Interviewer: A tyrosine on a helix, with leucines and a valine around it, marks this site on a DUF1353 domain-containing protein from Brevundimonas. The target sequence is: MSRFTDATWRETGETRAGRPIVCLTSPLSYDVGFLGSGWAITAPEGFCTDLASIPRLILRTEWGQRLAGQIARSAVVHDRMRTDRRWPKLLGDYVFLEAMGVDGVSRVSRAVAFVAVLLNFNRD

The starting nanobody is: QLQLVESGGGLVQAGGSLRLSCTASGSGDYMGWFRQGPGKEREFVAVIFISSGKTYYVDSVKGRFTISRDNAKNTLYLQMNSLKSEDTAVYYCAAVNAEGPQAFYWGKGTRVTVSS

Co-folded model of the target and the binder:
């Protein structure tokens, strides 16, 4: 069983600050803590993001580009939480960490991505 | 395996106060309280970061609820004052441990009922 719902998205062909903008074509939902916990983060159909949670520096390497693919769903969840005012930044950063682990991202890779968002105080 | 046990729930009149406690079997990066009202999603209430002591609250409880922690006893508290009927919920203690694929841990909850 998966704590993520299956979701689809499209690339818009547009960019923001050099990042491609993608939009969900179906909802993405993530159950925090365990399946059926009662706390789900939902990015609705039509939610658009430049995946700003993916650090720009890692996108410059082939390793970083593969990592970006592995963490895409988690980054959508994190970006949704960054735009939703119901909880503080750090709570969203820890949800991002957990979600990457659920998607099978290695300990080293998710630690790199987590530290990057943790240290990004200027992004809300 | 991080284990959390809540206590202190009960029936209280509107305008009253109640203090919830949560005992943890270990430490984490932060601890907090969530609640789930009848037929509703679980919602964030309050969190405290263990290392800094910094706290955050959902807007609906600011000025009424105070989260605190006794580090020596590894016990989390939620002081709830000026209770309203909309505060009626099962209150869950939560903890964050950054190790492994599961970062969030929940207790079984303690029921708070606020009567008019």
């Amino acid at each position: 069983m998966s704590r993520f719902t299956d979701a689809t998205w499209r690339e818009t062909g547009e960019t923001r600050a050099g990042r491609p903008i993608v939009c969900l074509t179906s909802p993405l939902s993530y159950d925090v803590g365990f399946l059926g916990s009662g706390w789900a983060i939902t990015a609705p159909e039509g939610f658009c993001t430049d995946l700003a949670s993916i650090p720009r520096l890692i996108l410059r390497t082939e390793w970083g580009q593969r990592l970006a693919g592995q963490i895409a769903r988690s980054a959508v969840v994190h970006d949704r939480m960054r735009t939703d005012r119901r909880w503080p930044k750090l709570l969203g950063d820890y949800v991002f960490l957990e979600a990457m682990g659920v998607d099978g991202v290695s300990r080293v890779s998710r630690a790199v991505a987590f530290v990057a968002v943790l240290l990004n105080f200027n992004r809300d | 395996q991080l284990q959390l046990v809540e206590s202190g729930g009960g029936l209280v009149q509107a305008g009253g106060s109640l203090r919830l406690s949560c005992t943890a079997s270990g430490s984490g990066d932060y601890m907090g309280w969530f609640r789930q009202g009848p037929g509703k999603e679980r919602e964030f209430v309050a969190v405290i970061f263990i290392s800094s002591g910094k706290t955050y609250y959902v807007d609906s409880v600011k000025g009424r609820f105070t989260i605190s922690r006794d580090n020596a006893k590894n016990t989390l508290y939620l002081q709830m004052n000026s209770l309203k009927s909309e505060d009626t919920a099962v209150y869950y203690c939560a903890a964050v441990n950054a190790e492994g694929p599961q970062a969030f841990y929940w207790g079984k909850g303690t029921r708070v009922t606020v009567s008019s």

How do they meet?

Designer: All the structures and binding effects here come from computation rather than measurement. Numbering runs sequentially along each chain, with no antibody scheme. That tyrosine is target Y94, which hydrogen-bonds to binder D29 and touches binder Y30 and V96. F104, in the nanobody's third binding loop, CDR3, sits among target V32, W39, L91, Y94, V95 and E98. The nanobody's framework covers target W39, W87 and P88.

Interviewer: What happens with P101V/F104K in CDR3?

Designer: It ranks far worse than the start, which remains the incumbent, our best design so far. The mutant has no reliable placement on the target. Putting a charged lysine among the phenylalanine's largely nonpolar neighbours is a likely cause, though losing the rigid proline beside target G101 may contribute.

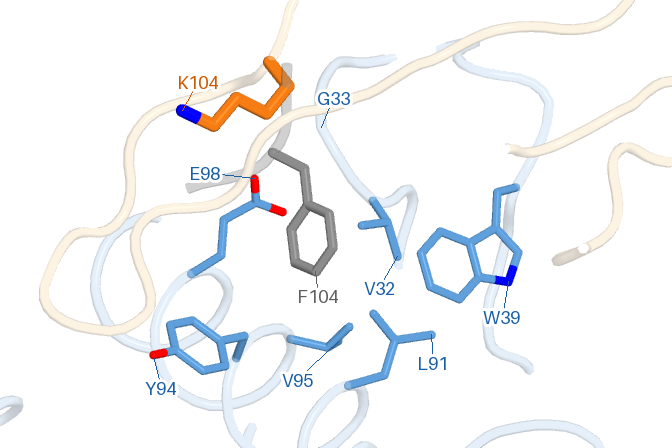
F104K, laid onto the earlier pose near target W39, L91 and Y94, with the old side chain gray, the new one orange and target residues blue. In every panel, a dashed line is a polar contact in that particular model; the text goes by what most predictions agree on, which may be fewer bonds.

Interviewer: And F49R/V96M/Q102P, spanning CDR2 and CDR3?

Designer: That is predicted to improve binding greatly, and it becomes the incumbent. Where valine touches only target Y94, the longer methionine also reaches L90 and L91. P102 trades a hydrogen bond to the backbone of target G33 for contact with E98, while R49 gives up the phenylalanine's contact with target L90. Fuller coverage of the nonpolar helix face plausibly helps, but no single replacement can take the credit.

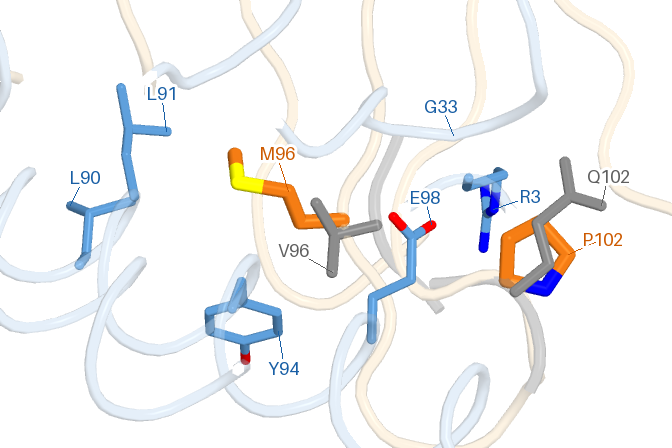
V96M/Q102P beside target G33, L90, L91, Y94 and E98.

Interviewer: From there, what about Y30W/M96V/F104V?

Designer: It ranks far worse. In CDR1, W30 adds target L91, but V96 keeps only target Y94, and V104 only target V32. A salt bridge from binder E41 to target R86 also disappears. The two short valines probably leave too much space unfilled.

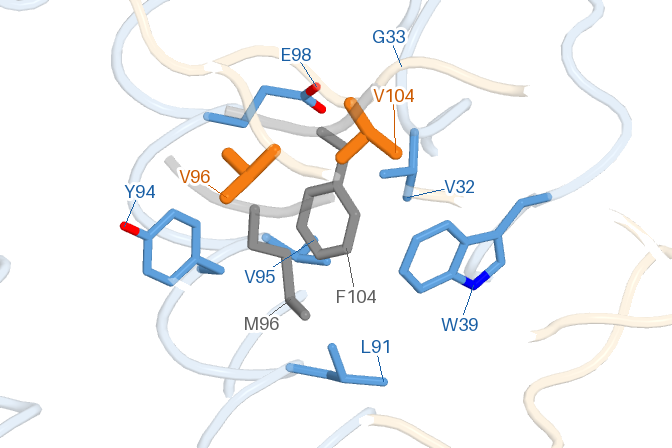
M96V/F104V with target V32, W39, L91 and Y94.

Interviewer: How does M96V/A98I fare?

Designer: Predicted binding is severely impaired, and no dependable pose emerges. In the incumbent, A98 rests its small methyl group against target F114. Isoleucine may crowd that spot just as valine shortens the reach toward the target's leucines.

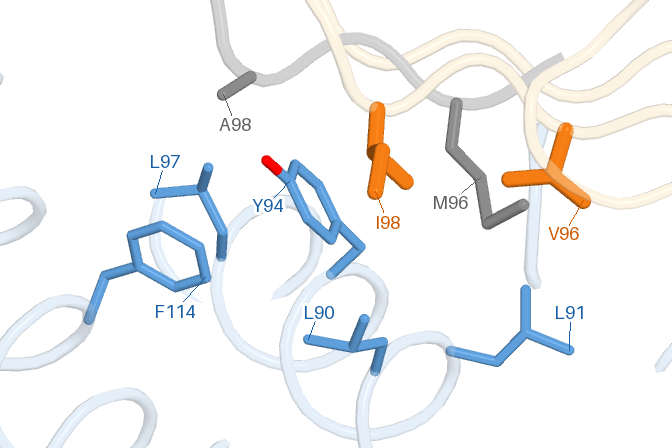
M96V/A98I near target L90, L91, Y94 and F114.

Interviewer: What does Y30L/P102K do?

Designer: It ranks better, so both replacements carry forward into a new incumbent. L30 keeps the tyrosine's contacts with target L90 and Y94, suggesting that a ring is unnecessary there. K102 loses the proline's contact with target E98 and finds no stable partner. Binder R49 now meets target L90, and binder F44 regains target W87, but other contacts vanish, so the gain has no clear explanation.

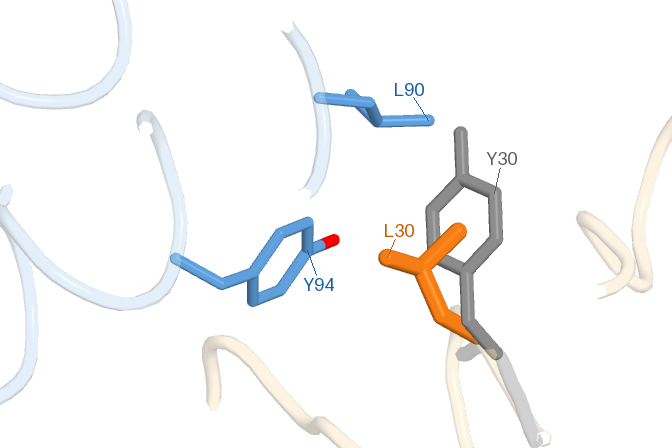
Y30L beside target L90 and Y94.

Interviewer: Suppose that design takes R49F/M96V/G100Y?

Designer: It falls far down the ranking. Binder positions 49 and 96 still touch target L90 and Y94 respectively. Y100 lies against target G101 and R110, giving up the glycine's backbone hydrogen bond to R107. That loss and the smaller side chain at 96 could both matter.

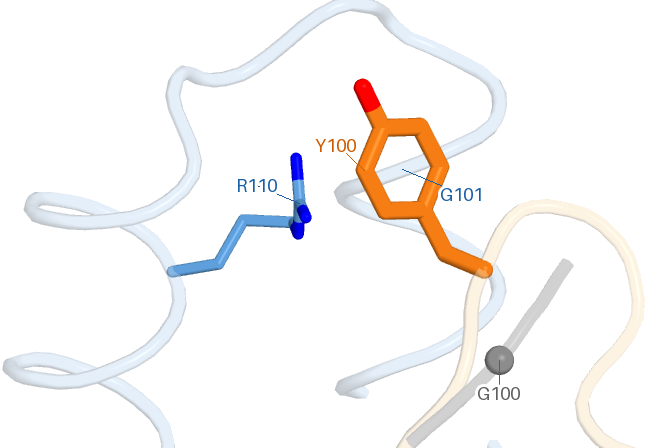
G100Y near target G101 and R110, with the old binder laid onto the new pose.

Interviewer: And R49F/N97T/K102A?

Designer: The ranking hardly moves, and the incumbent stays. F49 touches target Y94 as well as L90, and A102 picks up target L97. N97 only grazes the target, so threonine has little to lose. The gains may be offset elsewhere, as binder D29 loses its hydrogen bond to target Y94.

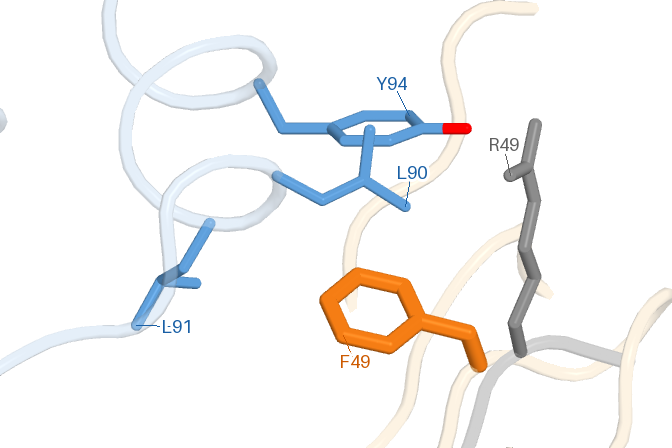
R49F with target L90, L91 and Y94.

Interviewer: What about R49F/A98I?

Designer: This pair is predicted to impair binding sharply. F49 again meets target L90 and Y94, while I98 leaves the alanine's partner, target F114, for Y94 and L97. Since the previous mutant tolerates R49F, I suspect the bulky, branched isoleucine.

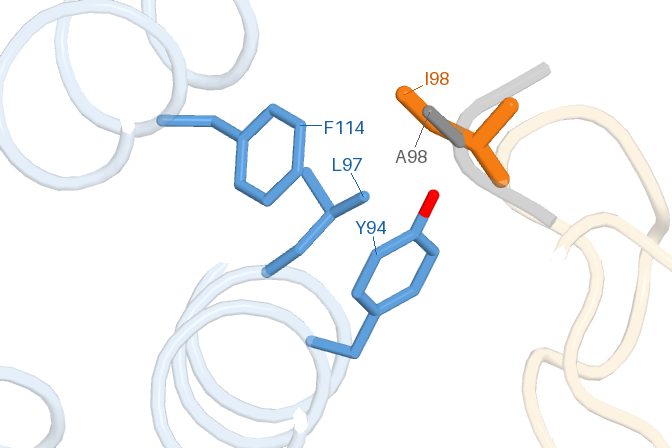
A98I among target Y94, L97 and F114.

Interviewer: How does R49F/N97G/G100Y compare?

Designer: It ranks about level with the incumbent and is not kept. F49 spreads over target L90, L91 and Y94, while G97 makes no lasting contact. Y100 leans on target R107 in place of the backbone hydrogen bond. That bond appears dispensable in this setting, perhaps because glycine at 97 lets the loop adjust.

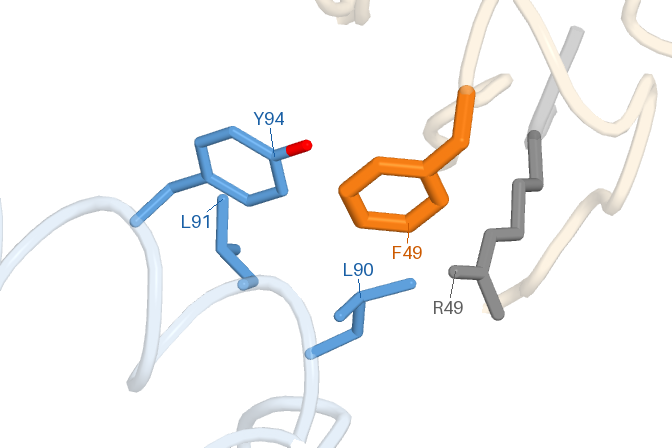
R49F beside target L90, L91 and Y94.

Interviewer: And R49Y/G100Y?

Designer: It ranks worse. Y49 touches target L90 as arginine does, but Y100 loses the bond to target R107 without gaining a steady contact. That uncompensated loss may explain the decline.

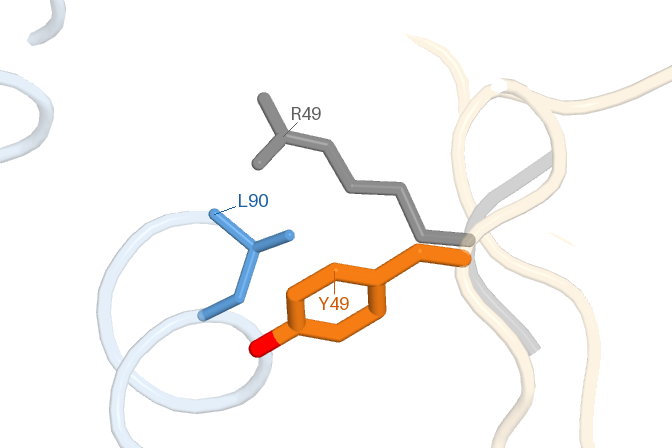
R49Y next to target L90.

Interviewer: What comes of G100Y/A103M/F104S?

Designer: Predicted binding is impaired. Y100 moves from target R107 to R110, and M103 adds target L97 to the alanine's contact with E98. S104 hydrogen-bonds to target E98 and the backbone of G33, but all the phenylalanine's packing is gone. Polar bonds seem a poor exchange for filling this greasy hollow.

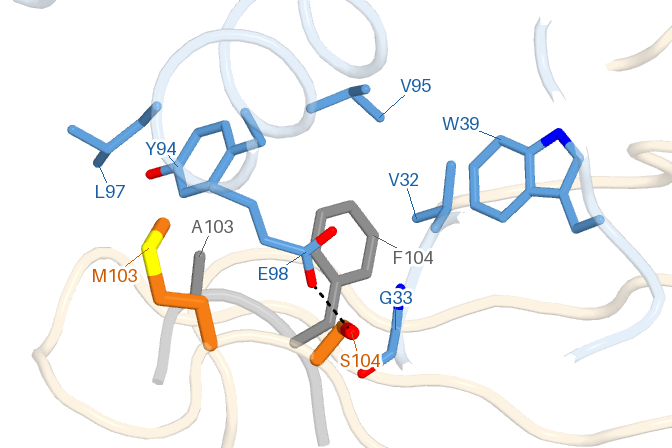
A103M/F104S with target G33, W39, L97 and E98.

Interviewer: How about A98I/G100Y/P101Q?

Designer: This mutant ranks worse. I98 keeps target F114 and adds L97, Y100 merely brushes target R107, and binder position 101 stays free of stable contacts. Binder L30 shifts from target Y94 to L91, so the added bulk may disturb how the loops sit.

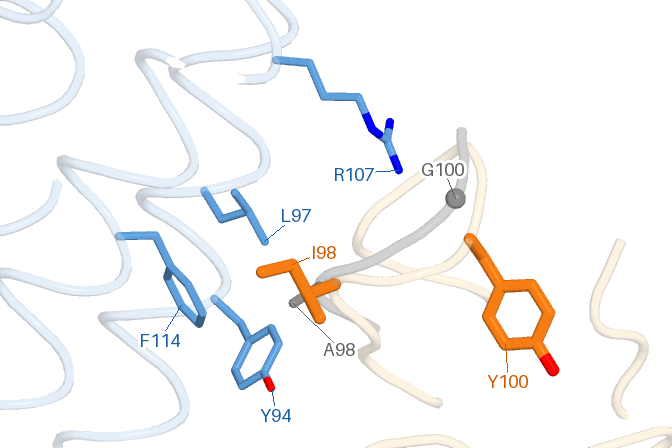
A98I/G100Y near target L97, R107 and F114.

Interviewer: And A98S/G100V/F104W?

Designer: The combination is predicted to impair binding. S98 loses target F114, and V100 loses the bond to target R107. W104 keeps most of the phenylalanine's neighbours and gains hydrogen bonds to target E98 and the Y94 backbone, but it misses W39. Each replacement gives something up, so the blame cannot be assigned.

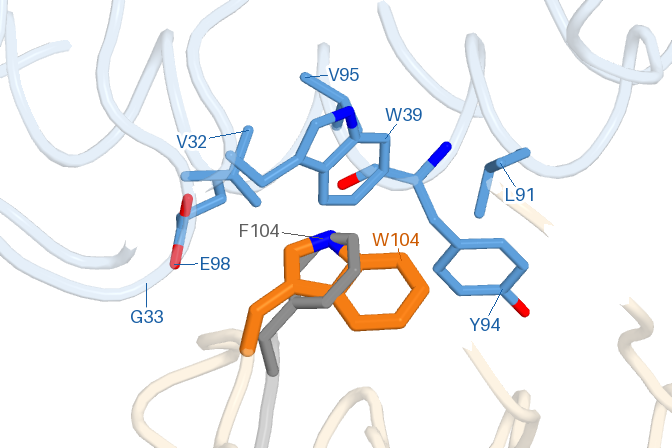
F104W among target V32, W39, Y94 and E98.

Interviewer: What does D29S/F104Y do?

Designer: It ranks worse. S29 preserves the hydrogen bond to target Y94 but lacks the aspartate's packing against it. Y104 hydrogen-bonds to the backbone of target L91 and stops packing against L91 and E98. Even one added hydroxyl may shift the ring unfavorably, though the serine could share the cost.

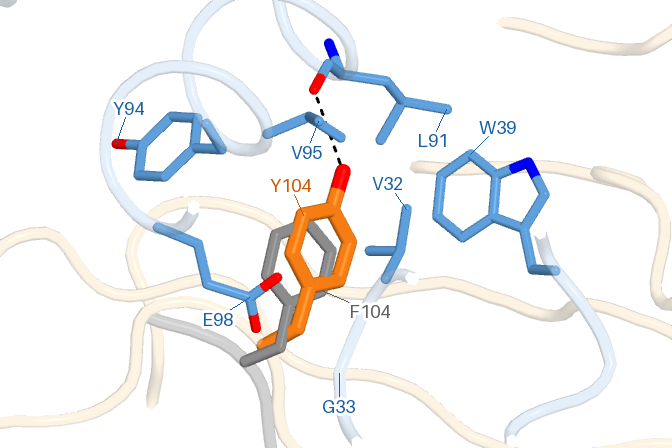
F104Y with target W39, L91, Y94 and E98.

Interviewer: Where does R49F/A98I/G100Y land?

Designer: Far below the incumbent. F49 retains target L90, I98 touches target L97 as well as F114, and Y100 swaps the bond to target R107 for contact with R110. These contacts don't explain so large a drop, although every mutant so far with I98 ranks poorly.

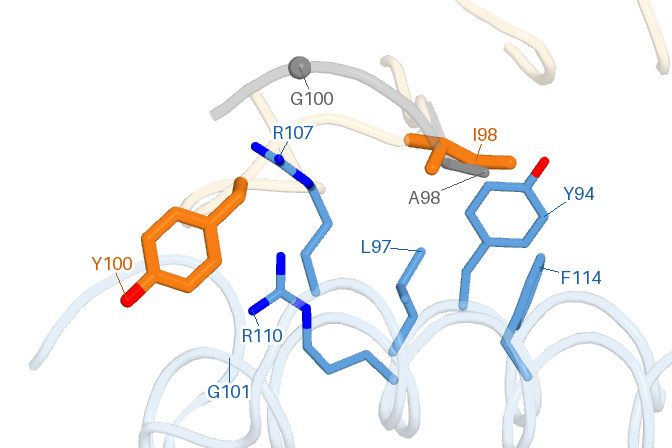
A98I/G100Y beside target L97, R107, R110 and F114.

Interviewer: What about D29E/L30R in CDR1?

Designer: It is predicted to impair binding heavily, and its pose is too uncertain to read. In the incumbent, both positions touch target Y94. Glutamate may be too long to preserve the hydrogen bond, and arginine brings charge to where leucine meets the nonpolar target L90.

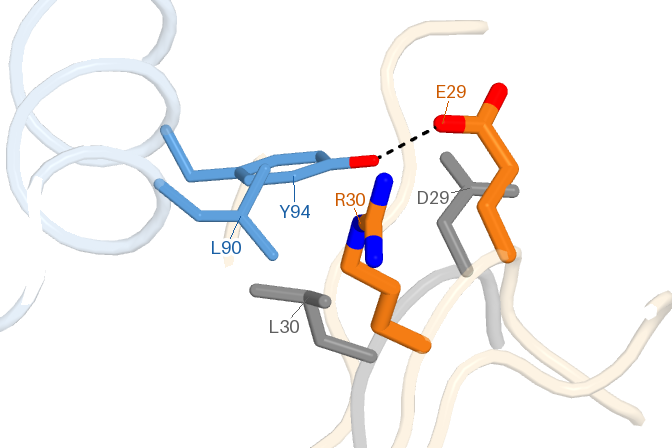
D29E/L30R near target L90 and Y94.

Interviewer: And Y56L/N97S/F104V?

Designer: It ranks far worse, with no trustworthy placement. Binder Y56, just past CDR2, ordinarily lies against target P88, whereas N97 makes little contact. Removing the rings at 56 and 104 probably weakens two patches at once.

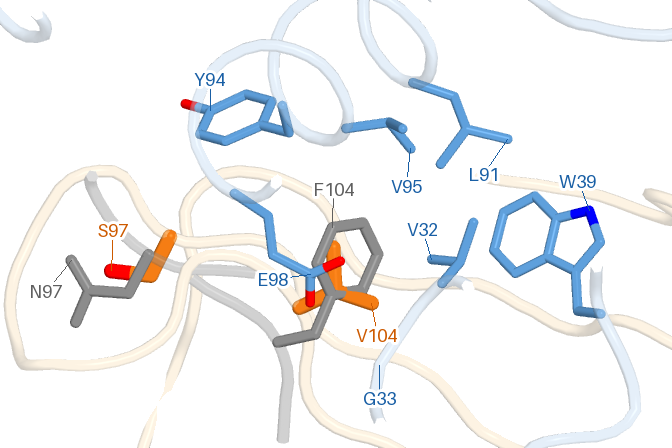
N97S/F104V with target V32, W39, L91 and Y94.

Interviewer: How does L30F/Y56L/F104M fare?

Designer: It too ranks far worse, and no reliable pose shows its contacts. All three new side chains are hydrophobic, which suggests that shape also matters. Flexible methionine may not substitute for a flat ring beside target W39, but the replacements facing target Y94 and P88 could equally be responsible.

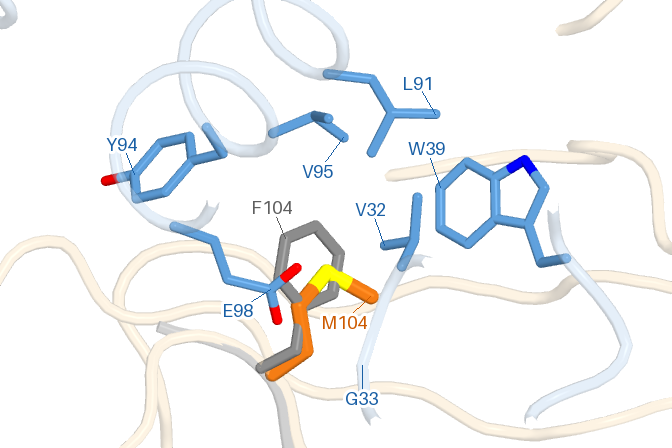
F104M near target V32, W39, Y94 and V95.

Interviewer: Which design is best overall?

Designer: The one carrying Y30L/F49R/V96M/Q102K. It ranks far better than the start, and its interface is predicted with confidence. Its sequence is: QLQLVESGGGLVQAGGSLRLSCTASGSGDLMGWFRQGPGKEREFVAVIRISSGKTYYVDSVKGRFTISRDNAKNTLYLQMNSLKSEDTAVYYCAAMNAEGPKAFYWGKGTRVTVSS

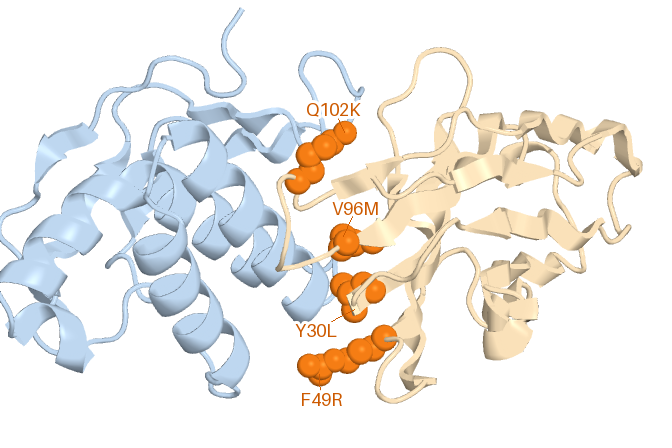
The whole final complex, with the target pale blue, the binder pale orange and the side chains that differ from the start as orange spheres.

Interviewer: So what does this target want from a binder?

Designer: The predictions favor well-fitted nonpolar coverage of target L90, L91 and Y94 and the neighbouring W39. Binder F104 is central: every mutant replacing it ranks worse, although each carries other replacements too. Around target Y94, the favored set is aspartate at binder position 29 for a hydrogen bond, with leucine at 30 and methionine at 96 for packing.

In the framework, the modelled interface uses binder F34 and W106 against target W39, binder F44 and Y56 against target P88, and binder R42 for hydrogen bonds to the target's backbone at S37 and G38. In CDR3, a small alanine at 98 suits target F114, and glycine at 100 offers its backbone to target R107. Binder positions 49, 97 and 102 look more permissive, depending on their company.

The predictions argue against replacing F104, shortening M96 to valine, putting isoleucine at 98 or introducing D29E/L30R. Tyrosine at 100 at best breaks even. Judge any added contact by what the rest of the interface gives up for it.